A binder for this site must cover exposed nonpolar side chains on the target's helices while accommodating the charged groups around them. The target is a DUF3572 family protein from Alphaproteobacteria, possibly a single domain of it, and the binder is a 91-residue minibinder. All structures and outcomes here are model predictions, untested by experiment.

Target sequence: MTRGTVLSQVETEILEEAASSLGHYGRAAEAALARLKGADAGNRPALLQNAADAVWAFLIQREFCGMRDHRFIIREMDIPRSVLNRMGAIRRKKVQQK

Starting binder: MAKKKKDDDDDDEEEIAKGYLKPLKKLLQRILPAGVLDGNPEKAEEGEAEFNKYYNKLRKKAKKKGDEDLLKILDYLKDLADRIEDYMENQ

The two are predicted to dock like this:
Amino acid sequence: MTRGTVLSQVETEILEEAASSLGHYGRAAEAALARLKGADAGNRPALLQNAADAVWAFLIQREFCGMRDHRFIIREMDIPRSVLNRMGAIRRKKVQQK
Amino acid sequence: MAKKKKDDDDDDEEEIAKGYLKPLKKLLQRILPAGVLDGNPEKAEEGEAEFNKYYNKLRKKAKKKGDEDLLKILDYLKDLADRIEDYMENQ
């Protein structure tokens, strides 16, 4: 992954900064998921999008920290399929474009 | 603290790490909350433009040196930046 001692030190510093903020992203995702569980018919579409955004941002922050396999956290946070589908549909379309 | 015959390598490595990689990673961490959580696309776009300037300069340096490990790191960071931009465009 890294070459040279200076590069390793900078990568470590960046990983520490990313990891220190990881809790913040995780709590935002948990809060958005909790609000979605309490949704009614009128606010569910907005709460679903908010949860998708928060979970997506959390997973990207985890990738900054080197955690690219998301299966564990999806199970641990009980992330609904609807949230995953909201995230995945957007992403699949754009990846085909380059 | 004595200087060694490889001062040029140490300086170049330090410039790459502190002058380019650190700003690149910090910019991505600013773009993500601004564009996705806070709904501030202007701030996210400014960060992306600045990211691309550092990215392009460092990628040219890495290609010139044939530094395949650095190119892989840059590819990864650019992929993250592109995925954040794509997500913002489809909200």

Each round mutates the best design so far, initially the starting binder, and is compared with it. Mutations are always in the binder, and target residues are identified as such.

Problem: In helix 1, Ala17 rests against target Val6 and Val10; in helix 3, Ile84 meets target Trp56 and Ile60. What happens with threonine in place of Ala17 and leucine in place of Ile84?

Solution: The variant is predicted to bind worse and has no reliable pose. Either the added hydroxyl or the shifted branch could disturb a close nonpolar fit.

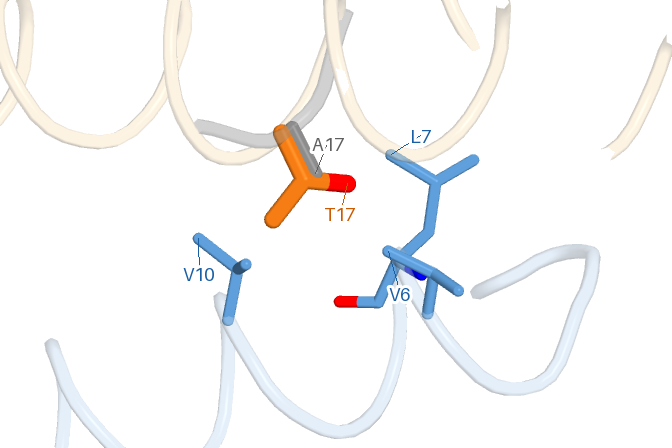
Threonine in place of Ala17, overlaid on the earlier pose near target Val6, Leu7 and Val10, with the old side chain gray, the new orange and target residues blue. Each close-up shows one of several predicted models, with close polar atoms joined by dashes; some don't hold up in repeat predictions, and the text doesn't count them.

Problem: Loop residue Asp67 pairs with target Arg3. Tyr87, in helix 3, hydrogen-bonds to target Asp53 and touches target Trp56 and Ile90. How do glutamate in place of Asp67 and phenylalanine in place of Tyr87 fare?

Solution: Predicted affinity is far lower, and the binder's placement becomes uncertain. Losing the hydroxyl that bonds to target Asp53 is a plausible cause, though the longer acid may contribute.

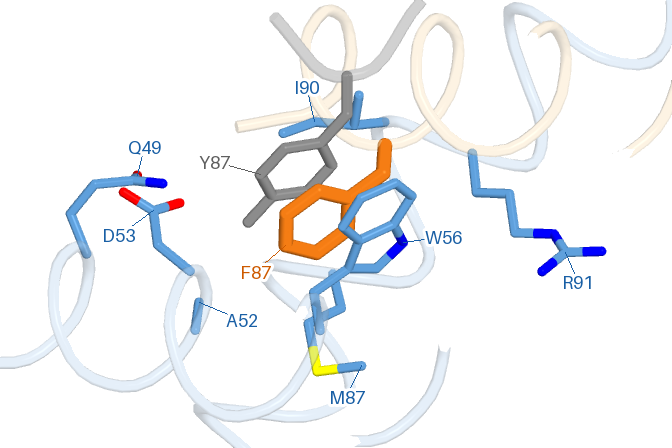
Phenylalanine in place of Tyr87, overlaid on the earlier pose near target Asp53, Trp56 and Ile90.

Problem: Asp86, in helix 3, lies against target Lys94. What does asparagine in place of Asp86 do?

Solution: The modelled interaction gets weaker, with no dependable pose. The negative charge probably suits this basic stretch of the target.

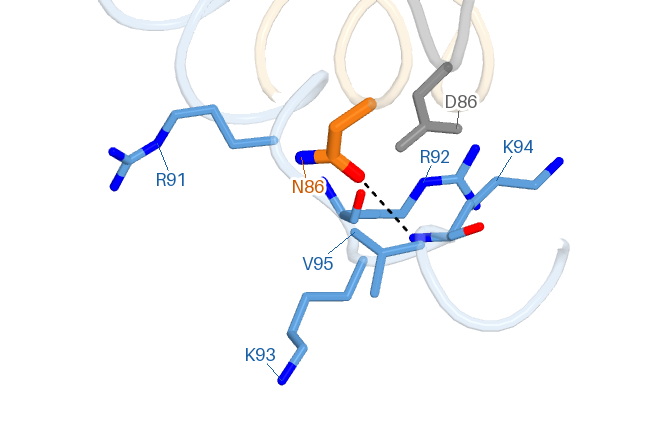
Asparagine in place of Asp86, with target Arg91, Arg92 and Lys94.

Problem: Leu77, in helix 3, has no consistent target contact. What follows from tyrosine in place of Leu77?

Solution: The variant is predicted to bind far better and becomes the best design so far. Tyr77 reaches target Ile14 and Phe64, and binder Lys25 and Gln29 also settle against that phenylalanine. The larger ring seems to fill a gap and draw helix 1 closer.

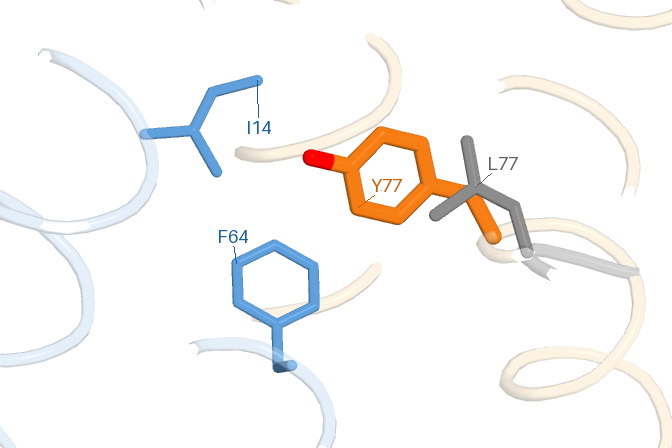
Tyrosine in place of Leu77, with target Ile14 and Phe64.

Problem: Leu28, in helix 1, leans on target Phe64. How does histidine in place of Leu28 compare?

Solution: It is predicted to be severely damaging, leaving no trustworthy pose. A polar imidazole is probably a poor cover for this hydrophobic patch.

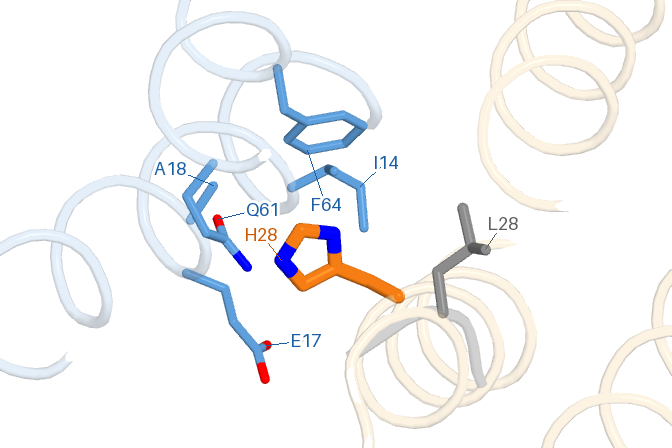
Histidine in place of Leu28, with target Ile14, Gln61 and Phe64.

Problem: In helix 3, Tyr76 bonds to the backbone of target Glu63 and touches target Arg68, while Asp79 lacks a regular partner. What about arginine in place of Tyr76 and glutamate in place of Asp79?

Solution: The pair scores below the best design so far. Arg76 loses the hydrogen bond and puts positive charge beside target Arg68, the likelier cause since Glu79 remains unengaged.

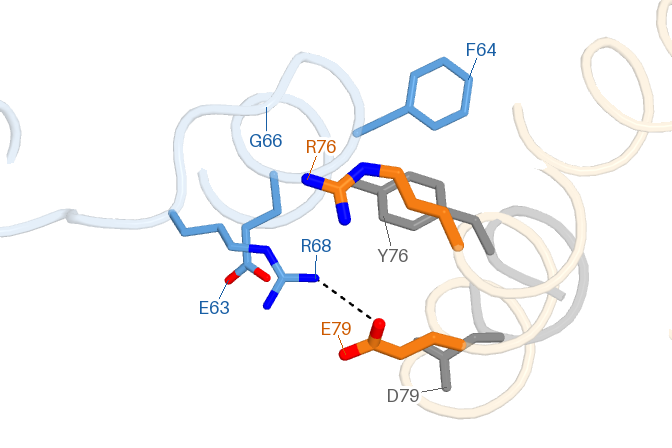
Arginine in place of Tyr76 and glutamate in place of Asp79, with target Glu63 and Arg68.

Problem: Leu80, in helix 3, contacts target Glu63 and Phe64, and Tyr87 meets target Asp53 and Trp56. What comes of phenylalanine in place of Leu80 and lysine in place of Tyr87?

Solution: The modelled interaction gets much weaker and the pose is unresolved. Phe80 may crowd its neighbours, or Lys87 may fail to supply the ring's packing.

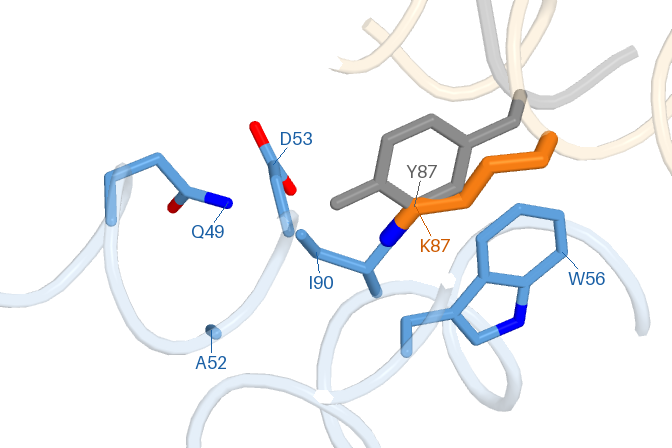
Lysine in place of Tyr87, with target Asp53, Trp56 and Ile90.

Problem: In helix 3, Asp69 has no settled contact, while Arg83 pairs with target Glu63 near target Arg91. What is the effect of serine in place of Asp69 and lysine in place of Arg83?

Solution: Both are predicted to be tolerated, but are not kept. Ser69 stays free; Lys83 retains the salt bridge and touches target Trp56, though it approaches target Arg68. Either positive side chain apparently serves.

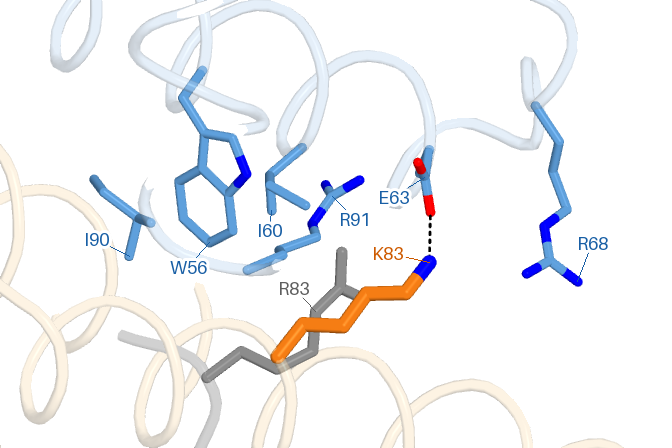
Lysine in place of Arg83, with target Trp56, Glu63 and Arg68.

Problem: Lys25, in helix 1, lies across target Ile14 and Phe64 and pairs with target Glu17; Arg83 pairs with target Glu63. What happens with aspartate in place of Lys25 and glutamate in place of Arg83?

Solution: Predicted affinity is much lower, and no convincing pose emerges. Each new acid would face a target glutamate, and aspartate offers little nonpolar surface, so either mutation could be responsible.

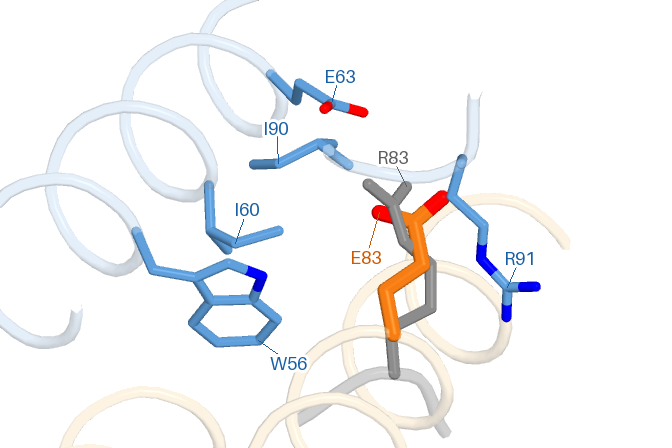
Glutamate in place of Arg83, overlaid on the earlier pose near target Trp56, Glu63 and Arg91.

Problem: Asp9, early in helix 1, makes no lasting contact, while Lys25 touches target Ile14, Glu17 and Phe64. How do isoleucine in place of Asp9 and leucine in place of Lys25 fare?

Solution: Together they are predicted to be advantageous, and both join Tyr77 in the best design so far. Leu25 gives up the salt bridge but still covers target Ile14 and Phe64, and binder Lys22 and Lys26 now reach that isoleucine. Ile9 finds no partner, so better hydrophobic packing at position 25 is the likelier, though unisolated, explanation.

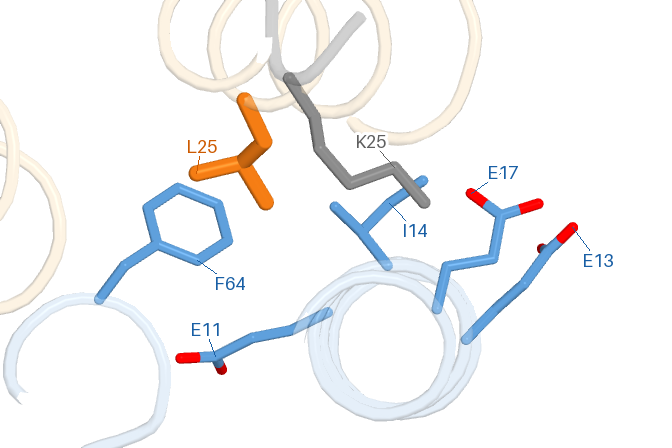
Leucine in place of Lys25, with target Ile14, Glu17 and Phe64.

Problem: Lys4, in the N-terminal loop, has no stable target contact. What does serine in place of Lys4 do?

Solution: Predicted affinity is essentially unchanged, and the mutation is set aside. Ser4 likewise stays clear of the interface.

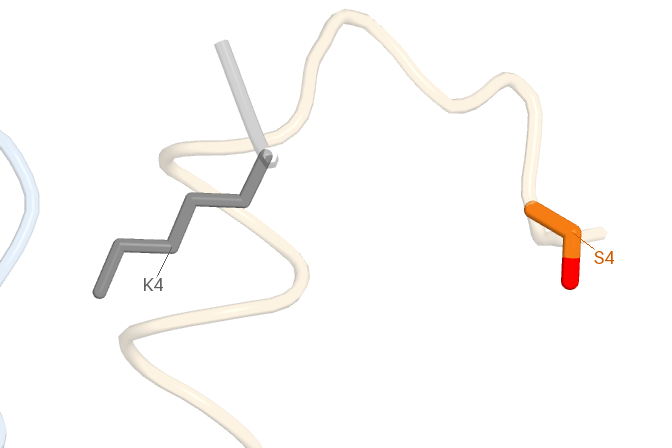
Serine in place of Lys4, with the old binder overlaid on the new pose and no target residue near enough to draw.

Problem: In helix 1, Leu28 contacts target Phe64 and Pro33 grazes target Tyr25. What follows from histidine in place of Leu28 with aspartate in place of Pro33?

Solution: The variant is predicted to bind far worse. His28 still touches target Phe64 and bonds to target Gln61, while Asp33 bonds to target His24 and Tyr25. However, binder Lys22 and Lys26 leave target Ile14. The new hydrogen bonds seemingly cannot offset poorer packing, consistent with the earlier result for His28 alone.

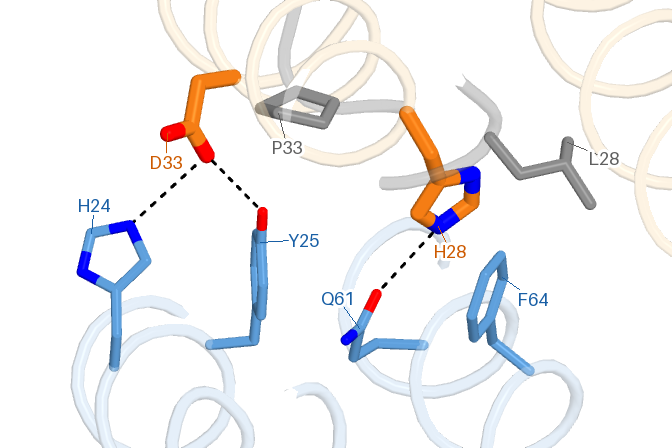
Histidine in place of Leu28 and aspartate in place of Pro33, with target His24, Tyr25, Gln61 and Phe64.

Problem: In helix 1, Lys18 brushes target Val6 and Val10, while Gln29 bonds to target Gln61 and touches target Phe64. What about histidine in place of Lys18 and leucine in place of Gln29?

Solution: The modelled interaction gets weaker. His18 rests on target Val10, and Leu29 meets target Glu17, Ala18 and Phe64. The lost hydrogen bond may outweigh this added packing.

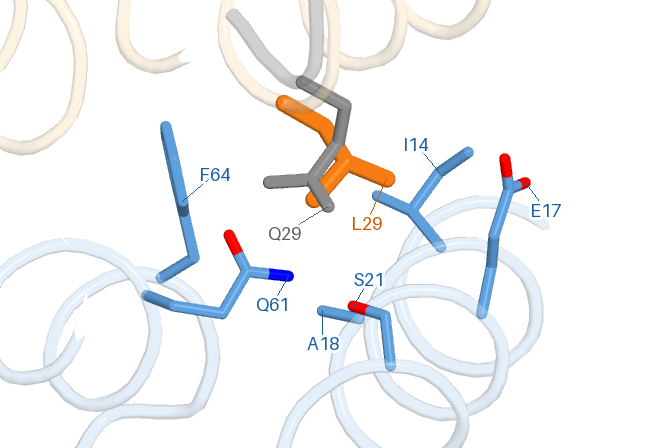
Leucine in place of Gln29, with target Glu17, Ala18, Gln61 and Phe64.

Problem: Asp69 has no steady partner, and Leu80 lies against target Glu63 and Phe64. How do lysine in place of Asp69 and glutamine in place of Leu80 compare?

Solution: Predicted affinity is lower. Lys69 remains unengaged, Gln80 keeps only target Phe64, and binder Ile84 slips off target Ile60. A polar amide here probably loosens the packing of helix 3.

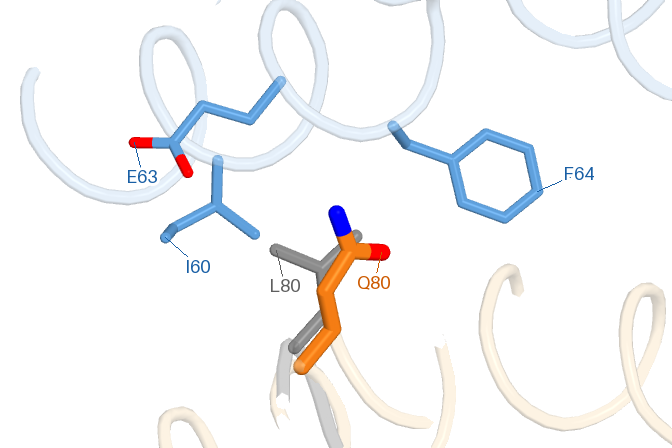
Glutamine in place of Leu80, with target Ile60, Glu63 and Phe64.

Problem: Gln29 contacts target Gln61 and Phe64. What does leucine in place of Gln29 do alone?

Solution: It scores below the best design so far. Leu29 again touches target Glu17, Ala18 and Phe64 but cannot bond to target Gln61. This mutation is enough to cause a loss, suggesting that the amide matters.

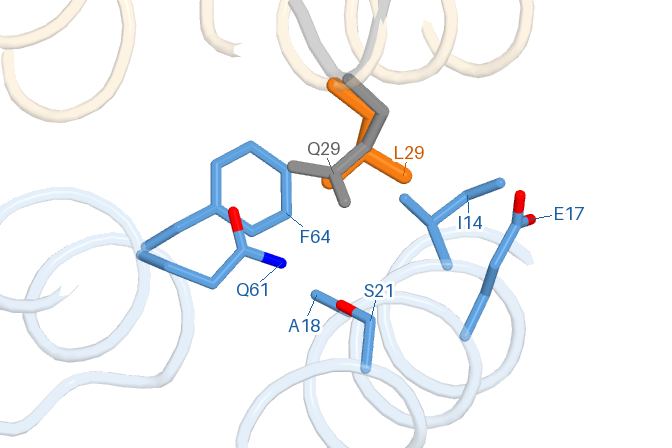
Leucine in place of Gln29 alone, with target Glu17, Ala18, Gln61 and Phe64.

Problem: The C-terminal Gln91 hydrogen-bonds to target Asp53. What happens with asparagine in place of Gln91?

Solution: It is predicted to be tolerated and is not adopted. The shorter Asn91 only skims target Gln49, Asp53 and Ile90, so this terminal bond appears dispensable.

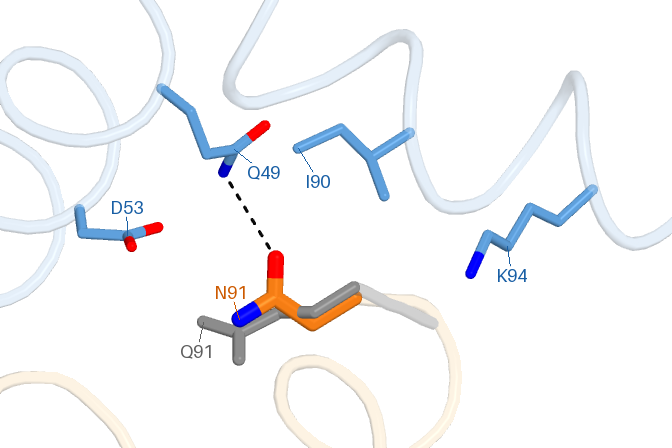
Asparagine in place of Gln91, with target Gln49, Asp53 and Ile90.

Problem: Met1, at the N-terminus, has no persistent target contact. What comes of aspartate in place of Met1?

Solution: The variant scores about level and is not kept. Asp1 also lacks a partner, and binder Gln91 loses its hydrogen bond at no evident cost.

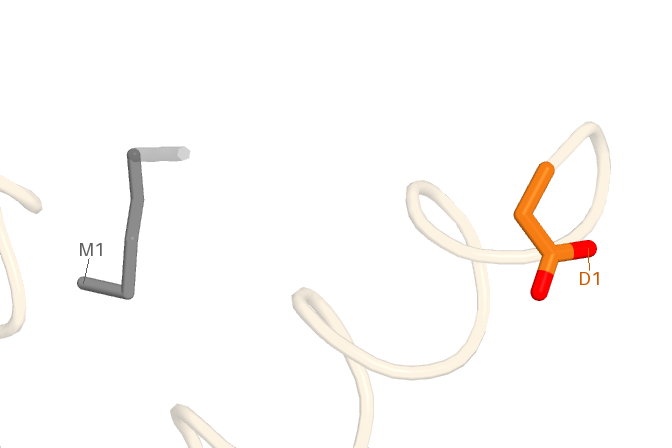
Aspartate in place of Met1, with the old binder overlaid on the new pose and no target residue near enough to draw.

The best design overall carries Ile9, Leu25 and Tyr77. It is predicted to bind far better than the starting binder, with a confidently modelled interface in which Tyr77 also hydrogen-bonds to target Glu11.

Final binder: MAKKKKDDIDDDEEEIAKGYLKPLLKLLQRILPAGVLDGNPEKAEEGEAEFNKYYNKLRKKAKKKGDEDLLKILDYYKDLADRIEDYMENQ

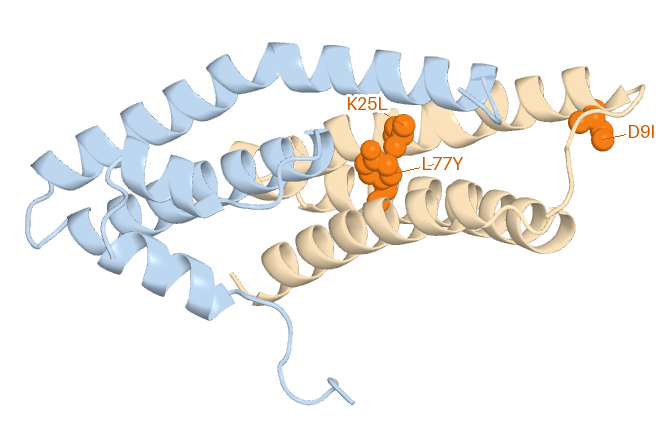
The final complex, with the target pale blue, the binder pale orange and side chains differing from the start as orange spheres.

The predictions favor hydrophobic cover around target Ile14 and Phe64, with tyrosine at binder position 77 and leucines at 25, 28 and 80. Binder Leu32, Val36, Leu37 and Ile84 extend that cover across target Tyr25, Trp56, Ala57 and Ile60, although none is varied alone.

Around this core, they favor matched polar groups on the binder: glutamine at 29 for target Gln61, tyrosine at 76 for the backbone of target Glu63, a positive side chain at 83 for that glutamate's carboxylate, aspartate at 86 near the target's basic tail, and tyrosine at 87 for target Asp53 and Trp56. The evidence for 25, 76, 80, 83 and 87 comes from paired mutations and is less certain.

They disfavor polar replacements for the core leucines, like charges facing each other, and trading the hydrogen bond of binder Gln29 for more nonpolar contact. The mutations tried at the binder's two ends make little predicted difference.